# Recognition of the DNA Polymerase III Chi Subunit by a Helical Minibinder

The target was the chi subunit of DNA polymerase III, the bacterial replicative polymerase, from Umboniibacter. Its site spanned two helical stretches and their adjoining loops, with hydrophobic side chains lying among charged and polar ones. The binder was a 65-residue miniprotein.

Target sequence: MTAVDFYKINDSDPASLSFCALRLACKSWRAGHNTYVHCASEEQAKALLSQLNTLSPHSLVPGYVGPYQAQSTAIAFGFDESHAPVAAAEIMIQVSSNLSKCFSRFARLLELTNTNEEYASAKREAWKFYKSRGYPLRYHEI

Starting binder sequence: MSFSEVLSMFKAFFRIAKKDRDFLKEIAELLKAYLSKNPKMSPKFRKEFEELLKEIEKEIKKNER

Predicted structure:
Amino acid sequence: MTAVDFYKINDSDPASLSFCALRLACKSWRAGHNTYVHCASEEQAKALLSQLNTLSPHSLVPGYVGPYQAQSTAIAFGFDESHAPVAAAEIMIQVSSNLSKCFSRFARLLELTNTNEEYASAKREAWKFYKSRGYPLRYHEI
Amino acid sequence: MSFSEVLSMFKAFFRIAKKDRDFLKEIAELLKAYLSKNPKMSPKFRKEFEELLKEIEKEIKKNER
Repeated sequence: MTAVDFYKINDSDPASLSFCALRLACKSWRAGHNTYVHCASEEQAKALLSQLNTLSPHSLVPGYVGPYQAQSTAIAFGFDESHAPVAAAEIMIQVSSNLSKCFSRFARLLELTNTNEEYASAKREAWKFYKSRGYPLRYHEI
Repeated sequence: MSFSEVLSMFKAFFRIAKKDRDFLKEIAELLKAYLSKNPKMSPKFRKEFEELLKEIEKEIKKNER
């Protein structure tokens, strides 16, 4: 059963989502986990990959945009439901404000929230959904 | 990413980190690595990145426990 962790960022700037997503993704990858980041758009996925490459100039933490590749250990940045793994997987980081159907294929779901009203409201609805379905929930402030 | 875009990115990271000493240290190390990788950076941009690094390091000292 997917374990859900919410990470609250005390900032309203979209950059707060980018940084937190990258910190979590890198931590997960260094721990040896296959890591999938679900983005709101192709633009966001490409921006996150560009930021990852800028921050990791020797490709110590590799990434790609597009459909998850089971044979790859690199961080996948997807932006469509069809990009998610089709089989059981390890770590999902949800950057999109939308509720994704694919989350239940993962052992852990990392949800991001911040202080932007519209984004935070969508994430409160996501929290209610996970709670109503009985998923284990944990909450972290960062 | 352009130097201007990267500079803006690091400024945003610094603002978000605020008083989190471990986070500030992480940002400082990333910025040092970026400066090291980009020896062809113009003196203008290099000065801006170095000034930002000094501000981050000053904030790290202020948040000692």

All structures and effects on binding described here came from prediction, and none from a laboratory test.

In the starting complex, the binder's first helix laid Met9, Phe10 and Phe13 against target Leu55, with Phe13 also reaching target Phe19. Binder Arg15 and Ile16 met the region around target Asp11. From the second helix, Phe23 and Glu26 engaged target Arg23, while Leu30, Tyr34 and Lys37 lined the target from Thr54 to Pro57.

Each round made one mutation in the template, meaning the best design so far, and compared the variant with it.

## Round 1: Valine in place of Ala12

With valine in place of binder Ala12, the predicted advantage in binding went to the variant. Alanine, in the first helix, had only grazed target Ala15, whereas valine rested against target Asp13, Ala15 and Ser16. Elsewhere, binder Leu30 shifted from target Leu55 to Phe19, and binder Val6 drew away from target Thr54. The branched side chain probably filled space that a methyl group had left open. This variant became the template.

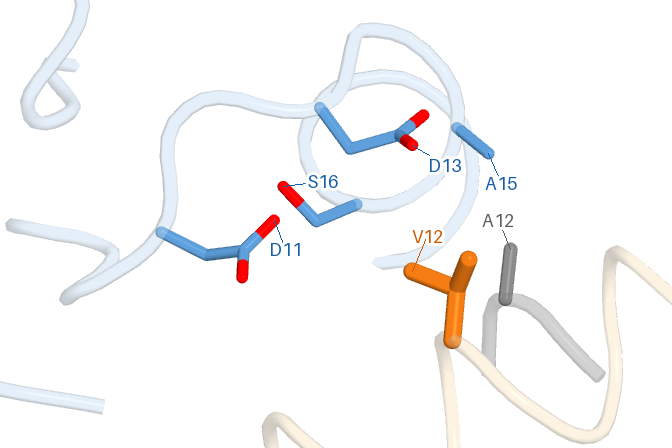
Valine in place of binder Ala12, with the old side chain gray, the new one orange, and target Asp11, Asp13, Ala15 and Ser16 blue. The close-ups each come from a single predicted structure, whose polar contacts are dashed; the text goes by what most predictions agree on, which may be fewer bonds.

## Round 2: Arginine in place of Val6

Arginine in place of binder Val6 sent predicted binding sharply downward. Valine, early in the first helix, had made only slight contact with target Thr54, yet the variant could not be placed reliably on the target. A long, charged side chain may have been hard to accommodate there. The mutation was discarded.

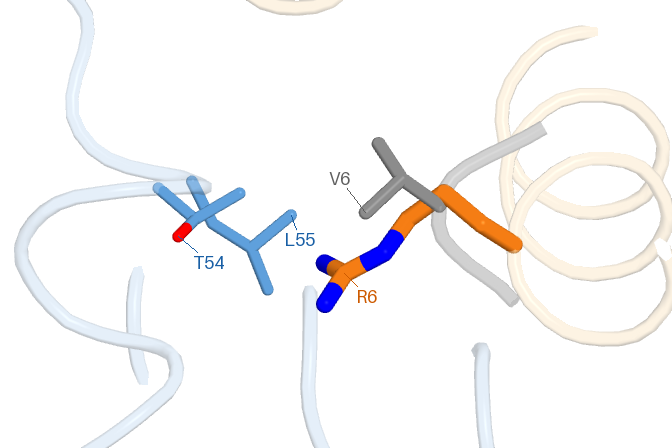
Arginine in place of binder Val6, beside target Thr54 and Leu55.

## Round 3: Asparagine in place of Tyr34

Per the model, binding fell far below the template's with asparagine in place of binder Tyr34. The tyrosine had extended from the second helix to lie on target Thr54, which asparagine scarcely reached. Binder Met1 also left Thr54 and binder Ile27 left target Phe19, although binder Leu30 picked up target Pro57. A short amide apparently could not replace the ring's broad surface, and tyrosine stayed.

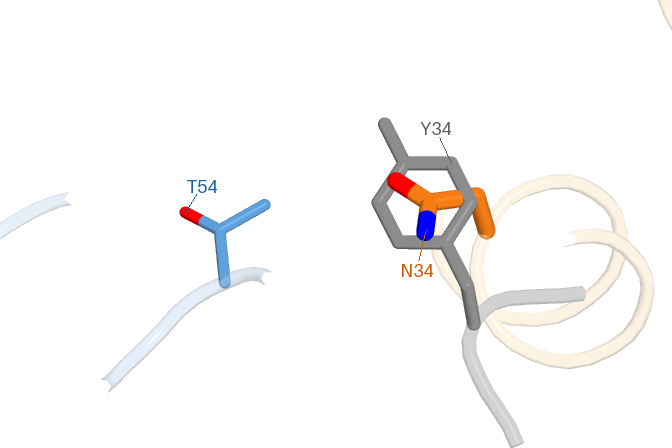
Asparagine in place of binder Tyr34, beside target Thr54.

## Round 4: Tryptophan in place of Phe13

Once tryptophan stood in place of binder Phe13, binding was expected to decrease. Both rings reached from the first helix to target Phe19 and Leu55, but in the variant binder Val12 lost target Ser16 and binder Leu30 lost target Phe19. The bulkier indole may have pushed neighboring surfaces apart. The template was unchanged.

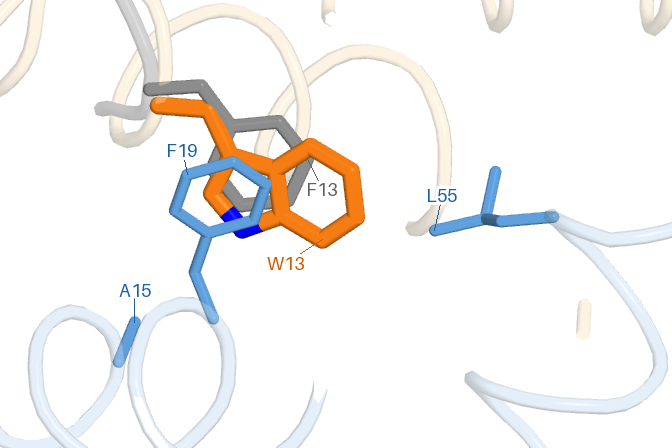
Tryptophan in place of binder Phe13, among target Ala15, Phe19 and Leu55.

## Round 5: Proline in place of Met1

Proline in place of binder Met1 produced a predicted tie with the template. Either residue lay against target Thr54. At the tip of the chain, outside the helix, proline's rigid backbone presumably cost little and offered little. Methionine was retained.

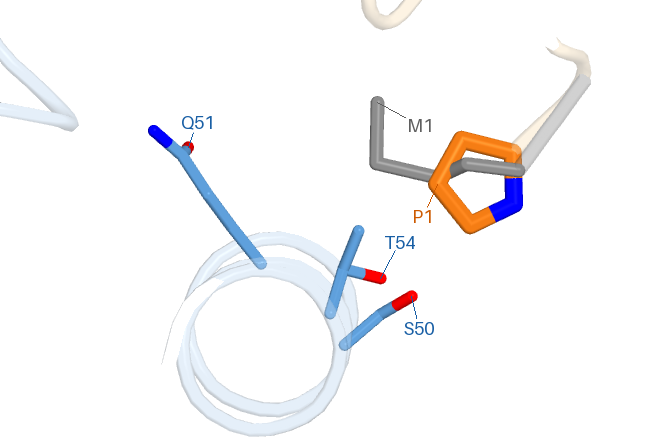
Proline in place of binder Met1, near target Ser50, Gln51 and Thr54.

## Round 6: Tyrosine in place of Glu26

For tyrosine in place of binder Glu26, the computed direction of binding was steeply downward. Glutamate, in the second helix, had lain against target Arg23 and formed a salt bridge with it. The variant had no dependable bound arrangement, suggesting that a neutral ring could not stand in for the charge pair. Glutamate remained.

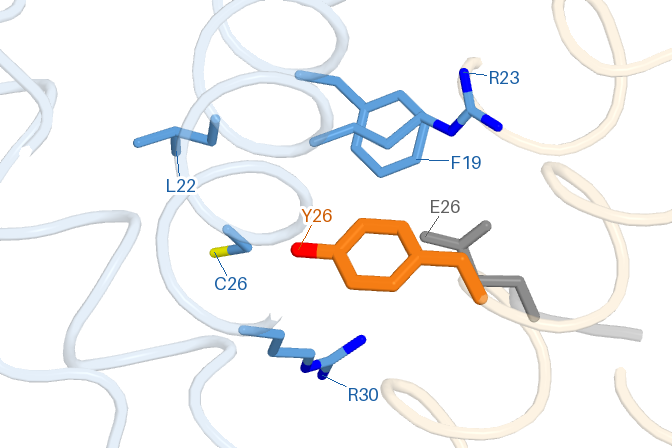
Tyrosine in place of binder Glu26, with target Phe19, Leu22, Arg23, Cys26 and Arg30.

## Round 7: Methionine in place of Phe23

Modelled binding moved upward with methionine in place of binder Phe23. This second-helix position kept its contacts with target Phe19 and Arg23 and now also reached Ile142, the target's last residue, while binder Leu30 eased off Phe19. A flexible hydrophobic chain could plausibly follow this surface better than a rigid ring. The variant, carrying Val12 and Met23, became the template.

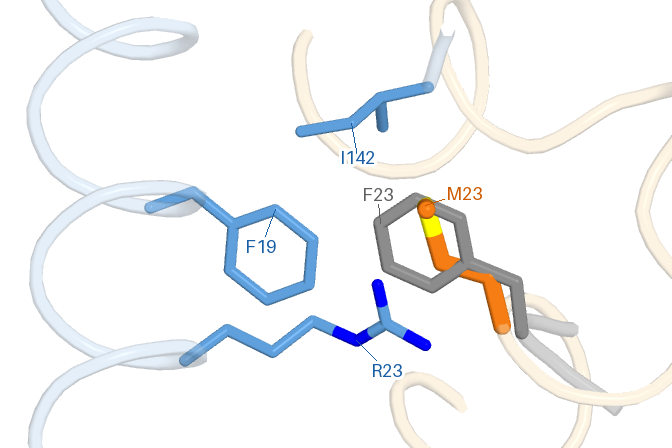
Methionine in place of binder Phe23, among target Phe19, Arg23 and Ile142.

## Round 8: Lysine in place of Phe13

With lysine in place of binder Phe13, binding was expected to drop far below the template's. The ring had lain against target Phe19 and Leu55, and the variant yielded no trustworthy complex. Lysine probably both removed that packing and brought a charge into hydrophobic surroundings. It was not adopted.

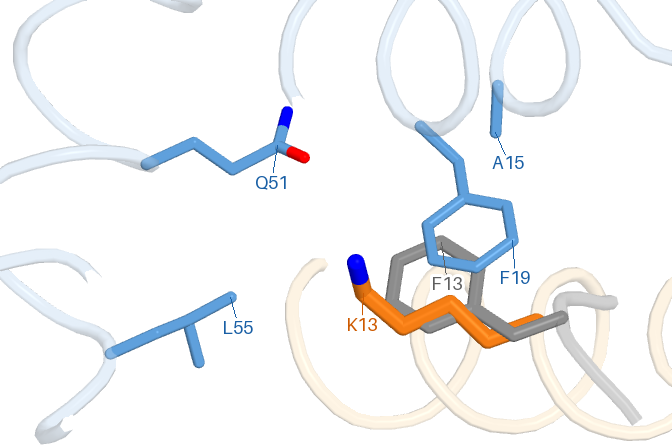
Lysine in place of binder Phe13, with target Ala15, Phe19, Gln51 and Leu55.

## Round 9: Histidine in place of Leu30

Histidine in place of binder Leu30 left the predicted advantage with the template. Leucine, in the second helix, had only brushed target Phe19 and Leu55. Histidine pressed against Leu55 and hydrogen-bonded to its backbone, and binder Val6 regained target Thr54, but binder Val12 lost target Ser16. Fitting a ring here may have unsettled the first helix by more than the new bond repaid. Leucine stayed.

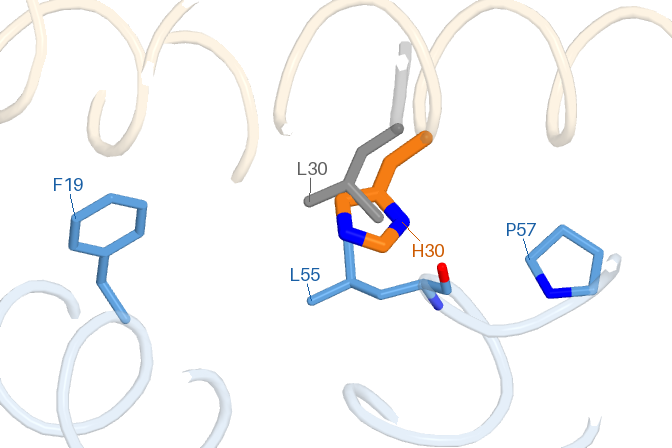
Histidine in place of binder Leu30, near target Phe19, Leu55 and Pro57.

## Round 10: Leucine in place of Phe13

Leucine in place of binder Phe13 turned predicted binding downward. It still touched target Phe19 but no longer met Leu55. Binder Met1 also lost target Gln51, and binder Ile16 lost target Phe19. Though hydrophobic, leucine seemed too small to span the gap as phenylalanine had, and it was set aside.

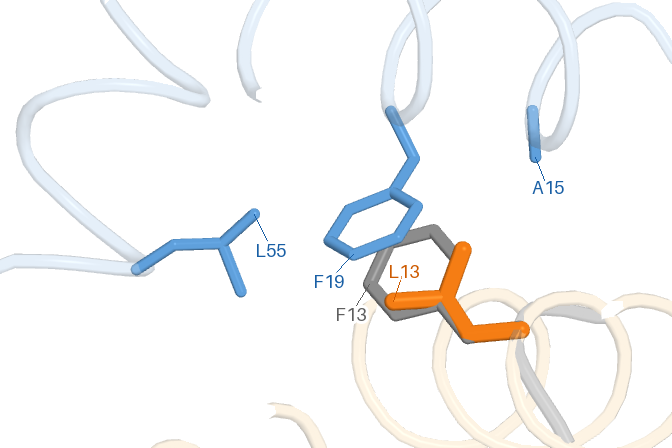
Leucine in place of binder Phe13, among target Ala15, Phe19 and Leu55.

## Round 11: Arginine in place of Glu26

According to the model, binding declined steeply with arginine in place of binder Glu26. The acid that had paired with target Arg23 was gone, and no convincing complex emerged. Repulsion from Arg23 and nearby target Lys27 and Arg30 may have compounded the loss of the salt bridge. The template stood.

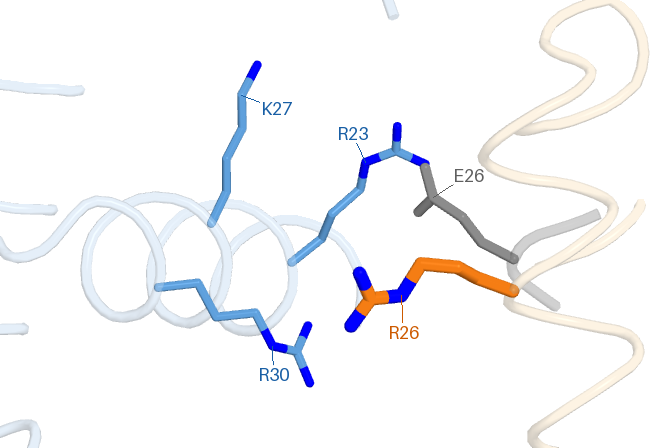
Arginine in place of binder Glu26, near target Arg23, Lys27 and Arg30.

## Round 12: Alanine in place of Glu26

Once alanine stood in place of binder Glu26, binding was expected to decrease greatly. Again, the variant could not be positioned with confidence. Alanine added neither bulk nor positive charge, so the likeliest cause common to all the replacements here was the missing salt bridge to target Arg23. Glutamate was kept.

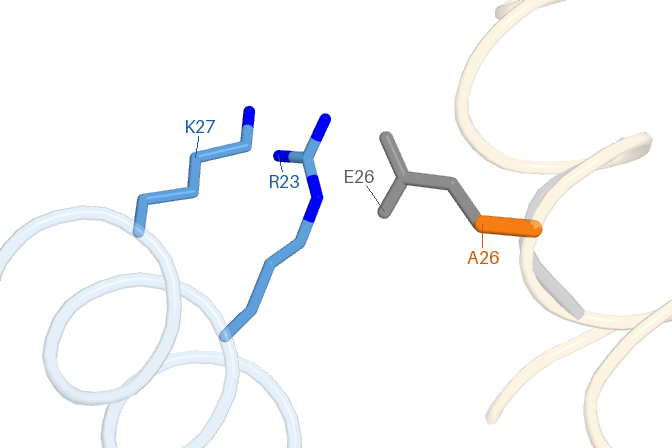
Alanine in place of binder Glu26, with the variant laid onto the template's pose near target Arg23 and Lys27.

## Round 13: Histidine in place of Ser36

Histidine in place of binder Ser36 came out about even with the template in predicted binding. Neither side chain at this second-helix position touched the target consistently, which probably explained the indifference. Binder Met1 lost target Gln51 at no evident cost. Serine remained.

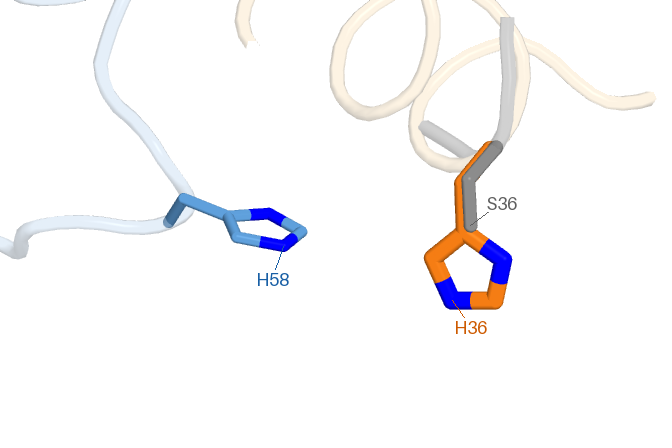
Histidine in place of binder Ser36, shown with target His58.

## Round 14: Serine in place of Ile16

For serine in place of binder Ile16, the predicted trend in binding was strongly downward. Isoleucine, in the first helix, had covered target Asp11, Ser16 and Phe19, and serine kept only Asp11. Binder Leu30 gained target Leu55, but this apparently could not offset the hydrophobic surface given up. The mutation was dropped.

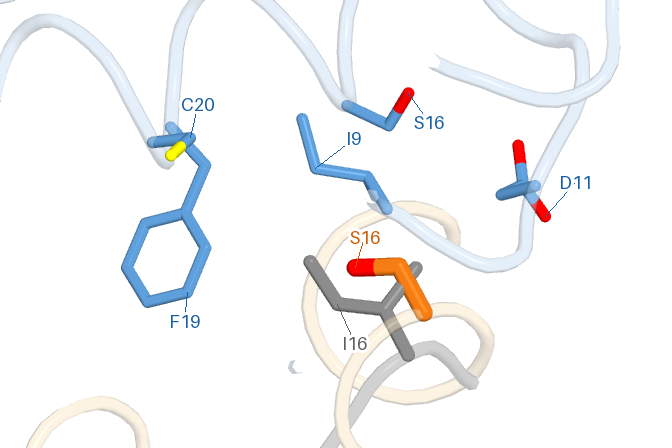
Serine in place of binder Ile16, with target Ile9, Asp11, Ser16, Phe19 and Cys20.

## Round 15: Phenylalanine in place of Leu30

Modelled binding moved downward with phenylalanine in place of binder Leu30. The ring settled on target Leu55, which leucine had merely skimmed, and binder Ile16 gained target Ile9. However, binder Met1 lost target Gln51 and, as with histidine, binder Val12 lost target Ser16. Both rings seemed to buy local contact by disturbing the fit elsewhere, and leucine was retained.

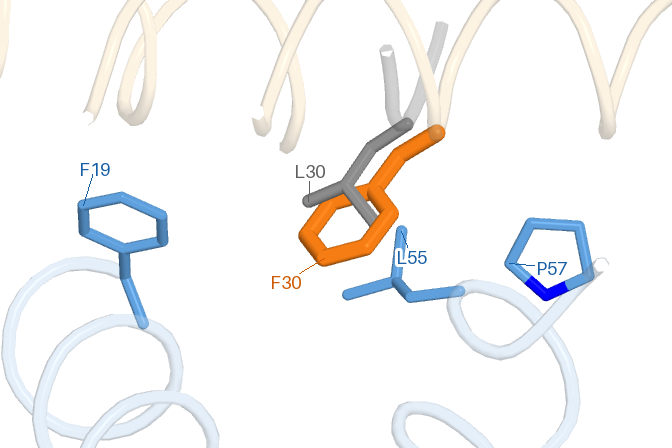
Phenylalanine in place of binder Leu30, near target Phe19, Leu55 and Pro57.

## Round 16: Leucine in place of Ile16

With leucine in place of binder Ile16, binding was expected to stay about level with the template's. Leucine kept target Ser16 and Phe19 but released Asp11. Binder Phe13 gained target Ala15, and binder Met1 lost target Gln51. Set beside the serine result, this suggested that hydrophobic cover of Ser16 and Phe19 mattered more than touching Asp11. Isoleucine stayed in the template.

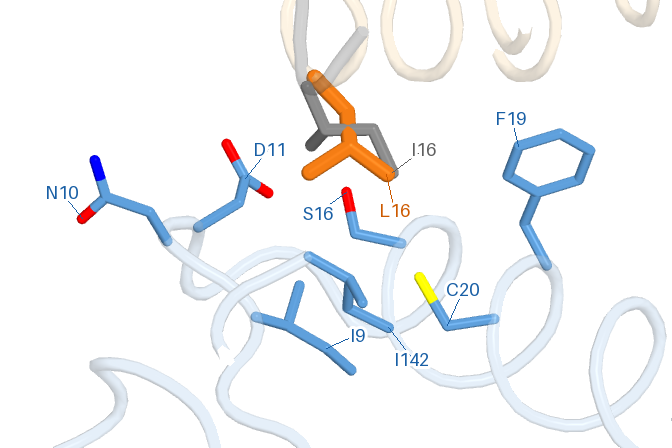
Leucine in place of binder Ile16, with target Ile9, Asn10, Asp11, Ser16, Phe19, Cys20 and Ile142.

## Round 17: Arginine in place of Ile16

Arginine in place of binder Ile16 gave the template a wide predicted advantage. No reliable bound structure was obtained, even though target Asp11 offered an opposite charge nearby. The space isoleucine had filled beside target Ser16 and Phe19 probably required a compact, nonpolar occupant. Arginine was not carried forward.

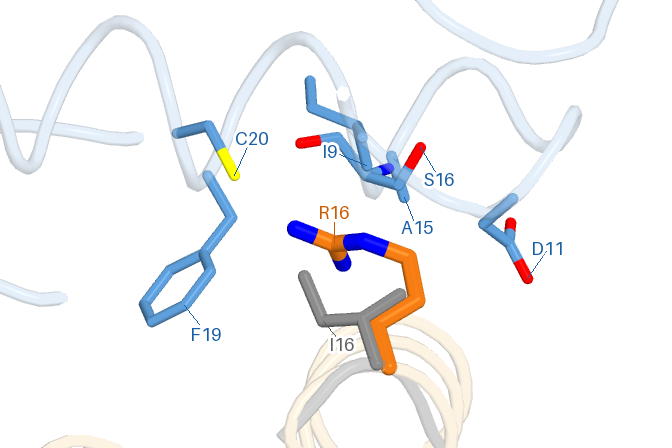
Arginine in place of binder Ile16, with the variant laid onto the template's pose near target Ile9, Asp11, Ala15, Ser16, Phe19 and Cys20.

## Round 18: Leucine in place of Met9

Leucine in place of binder Met9 turned predicted binding upward. Methionine, in the first helix, had touched target Gln51 and Leu55, while leucine kept only Gln51. Binder Ile16 gained target Ile9, and binder Val12 lost target Ser16. These contacts did not readily explain the gain, and they showed that losing the Val12 contact was not always costly. Leu9 joined Val12 and Met23 in the template.

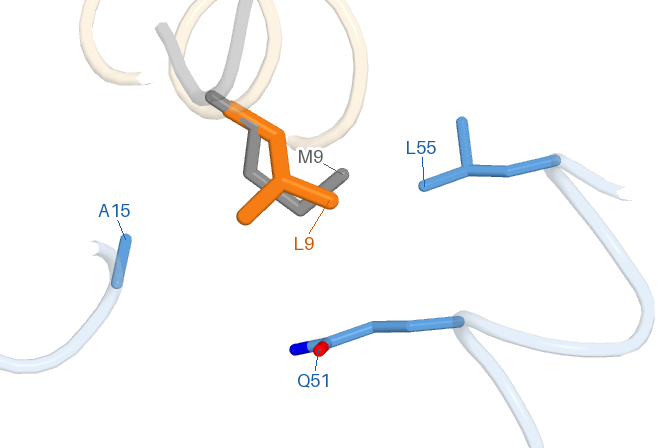
Leucine in place of binder Met9, near target Ala15, Gln51 and Leu55.

## Round 19: Tyrosine in place of Phe13

Per the model, binding fell below the template's with tyrosine in place of binder Phe13. The ring still lay on target Phe19 and Leu55, though binder Met1 lost target Thr54. The contacts gave little explanation, but the added hydroxyl may have suited this close, nonpolar space poorly. Phenylalanine was kept.

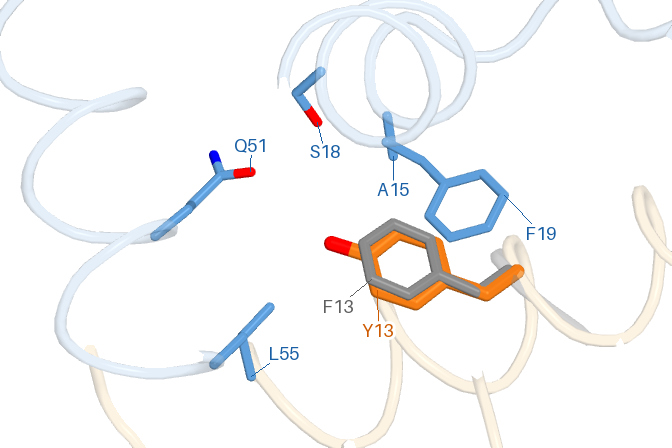
Tyrosine in place of binder Phe13, with target Ala15, Ser18, Phe19, Gln51 and Leu55.

## The resulting design

The best design carried leucine in place of Met9, valine in place of Ala12 and methionine in place of Phe23. It was predicted to bind far better than the starting design, through a confidently modelled interface.

Final binder sequence: MSFSEVLSLFKVFFRIAKKDRDMLKEIAELLKAYLSKNPKMSPKFRKEFEELLKEIEKEIKKNER

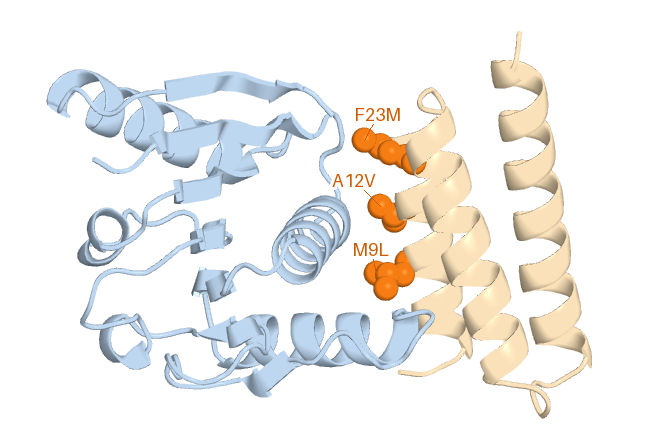
The whole final complex, with the target pale blue, the binder pale orange and the side chains that differ from the start as orange spheres.

## What the target wanted from a binder

The predictions favored a closely fitted hydrophobic core over target Phe19 and Leu55. Phenylalanine at binder position 13 spanned both and outperformed every larger, smaller or more polar replacement tried. Position 16 called for isoleucine or leucine over target Ser16 and Phe19. Around these, the model preferred valine at 12 against target Asp13 and Ala15, methionine at 23 reaching target Ile142, and leucine at 9 beside target Gln51.

Glutamate at binder position 26, paired with target Arg23, and tyrosine at 34, lying on target Thr54, also appeared to carry the interface. Binder Arg15 formed a salt bridge with target Asp11, and binder Lys37 hydrogen-bonded to the backbone of target Asn53, Thr54 and Ser56, but neither was tested by mutation. Binder positions 1 and 36 each tolerated the one change tried.

The predictions weighed against positive charge at binder positions 6, 13, 16 and 26, against small polar side chains at 16 and 34, against rings at 30, and against any loss of the acid at 26.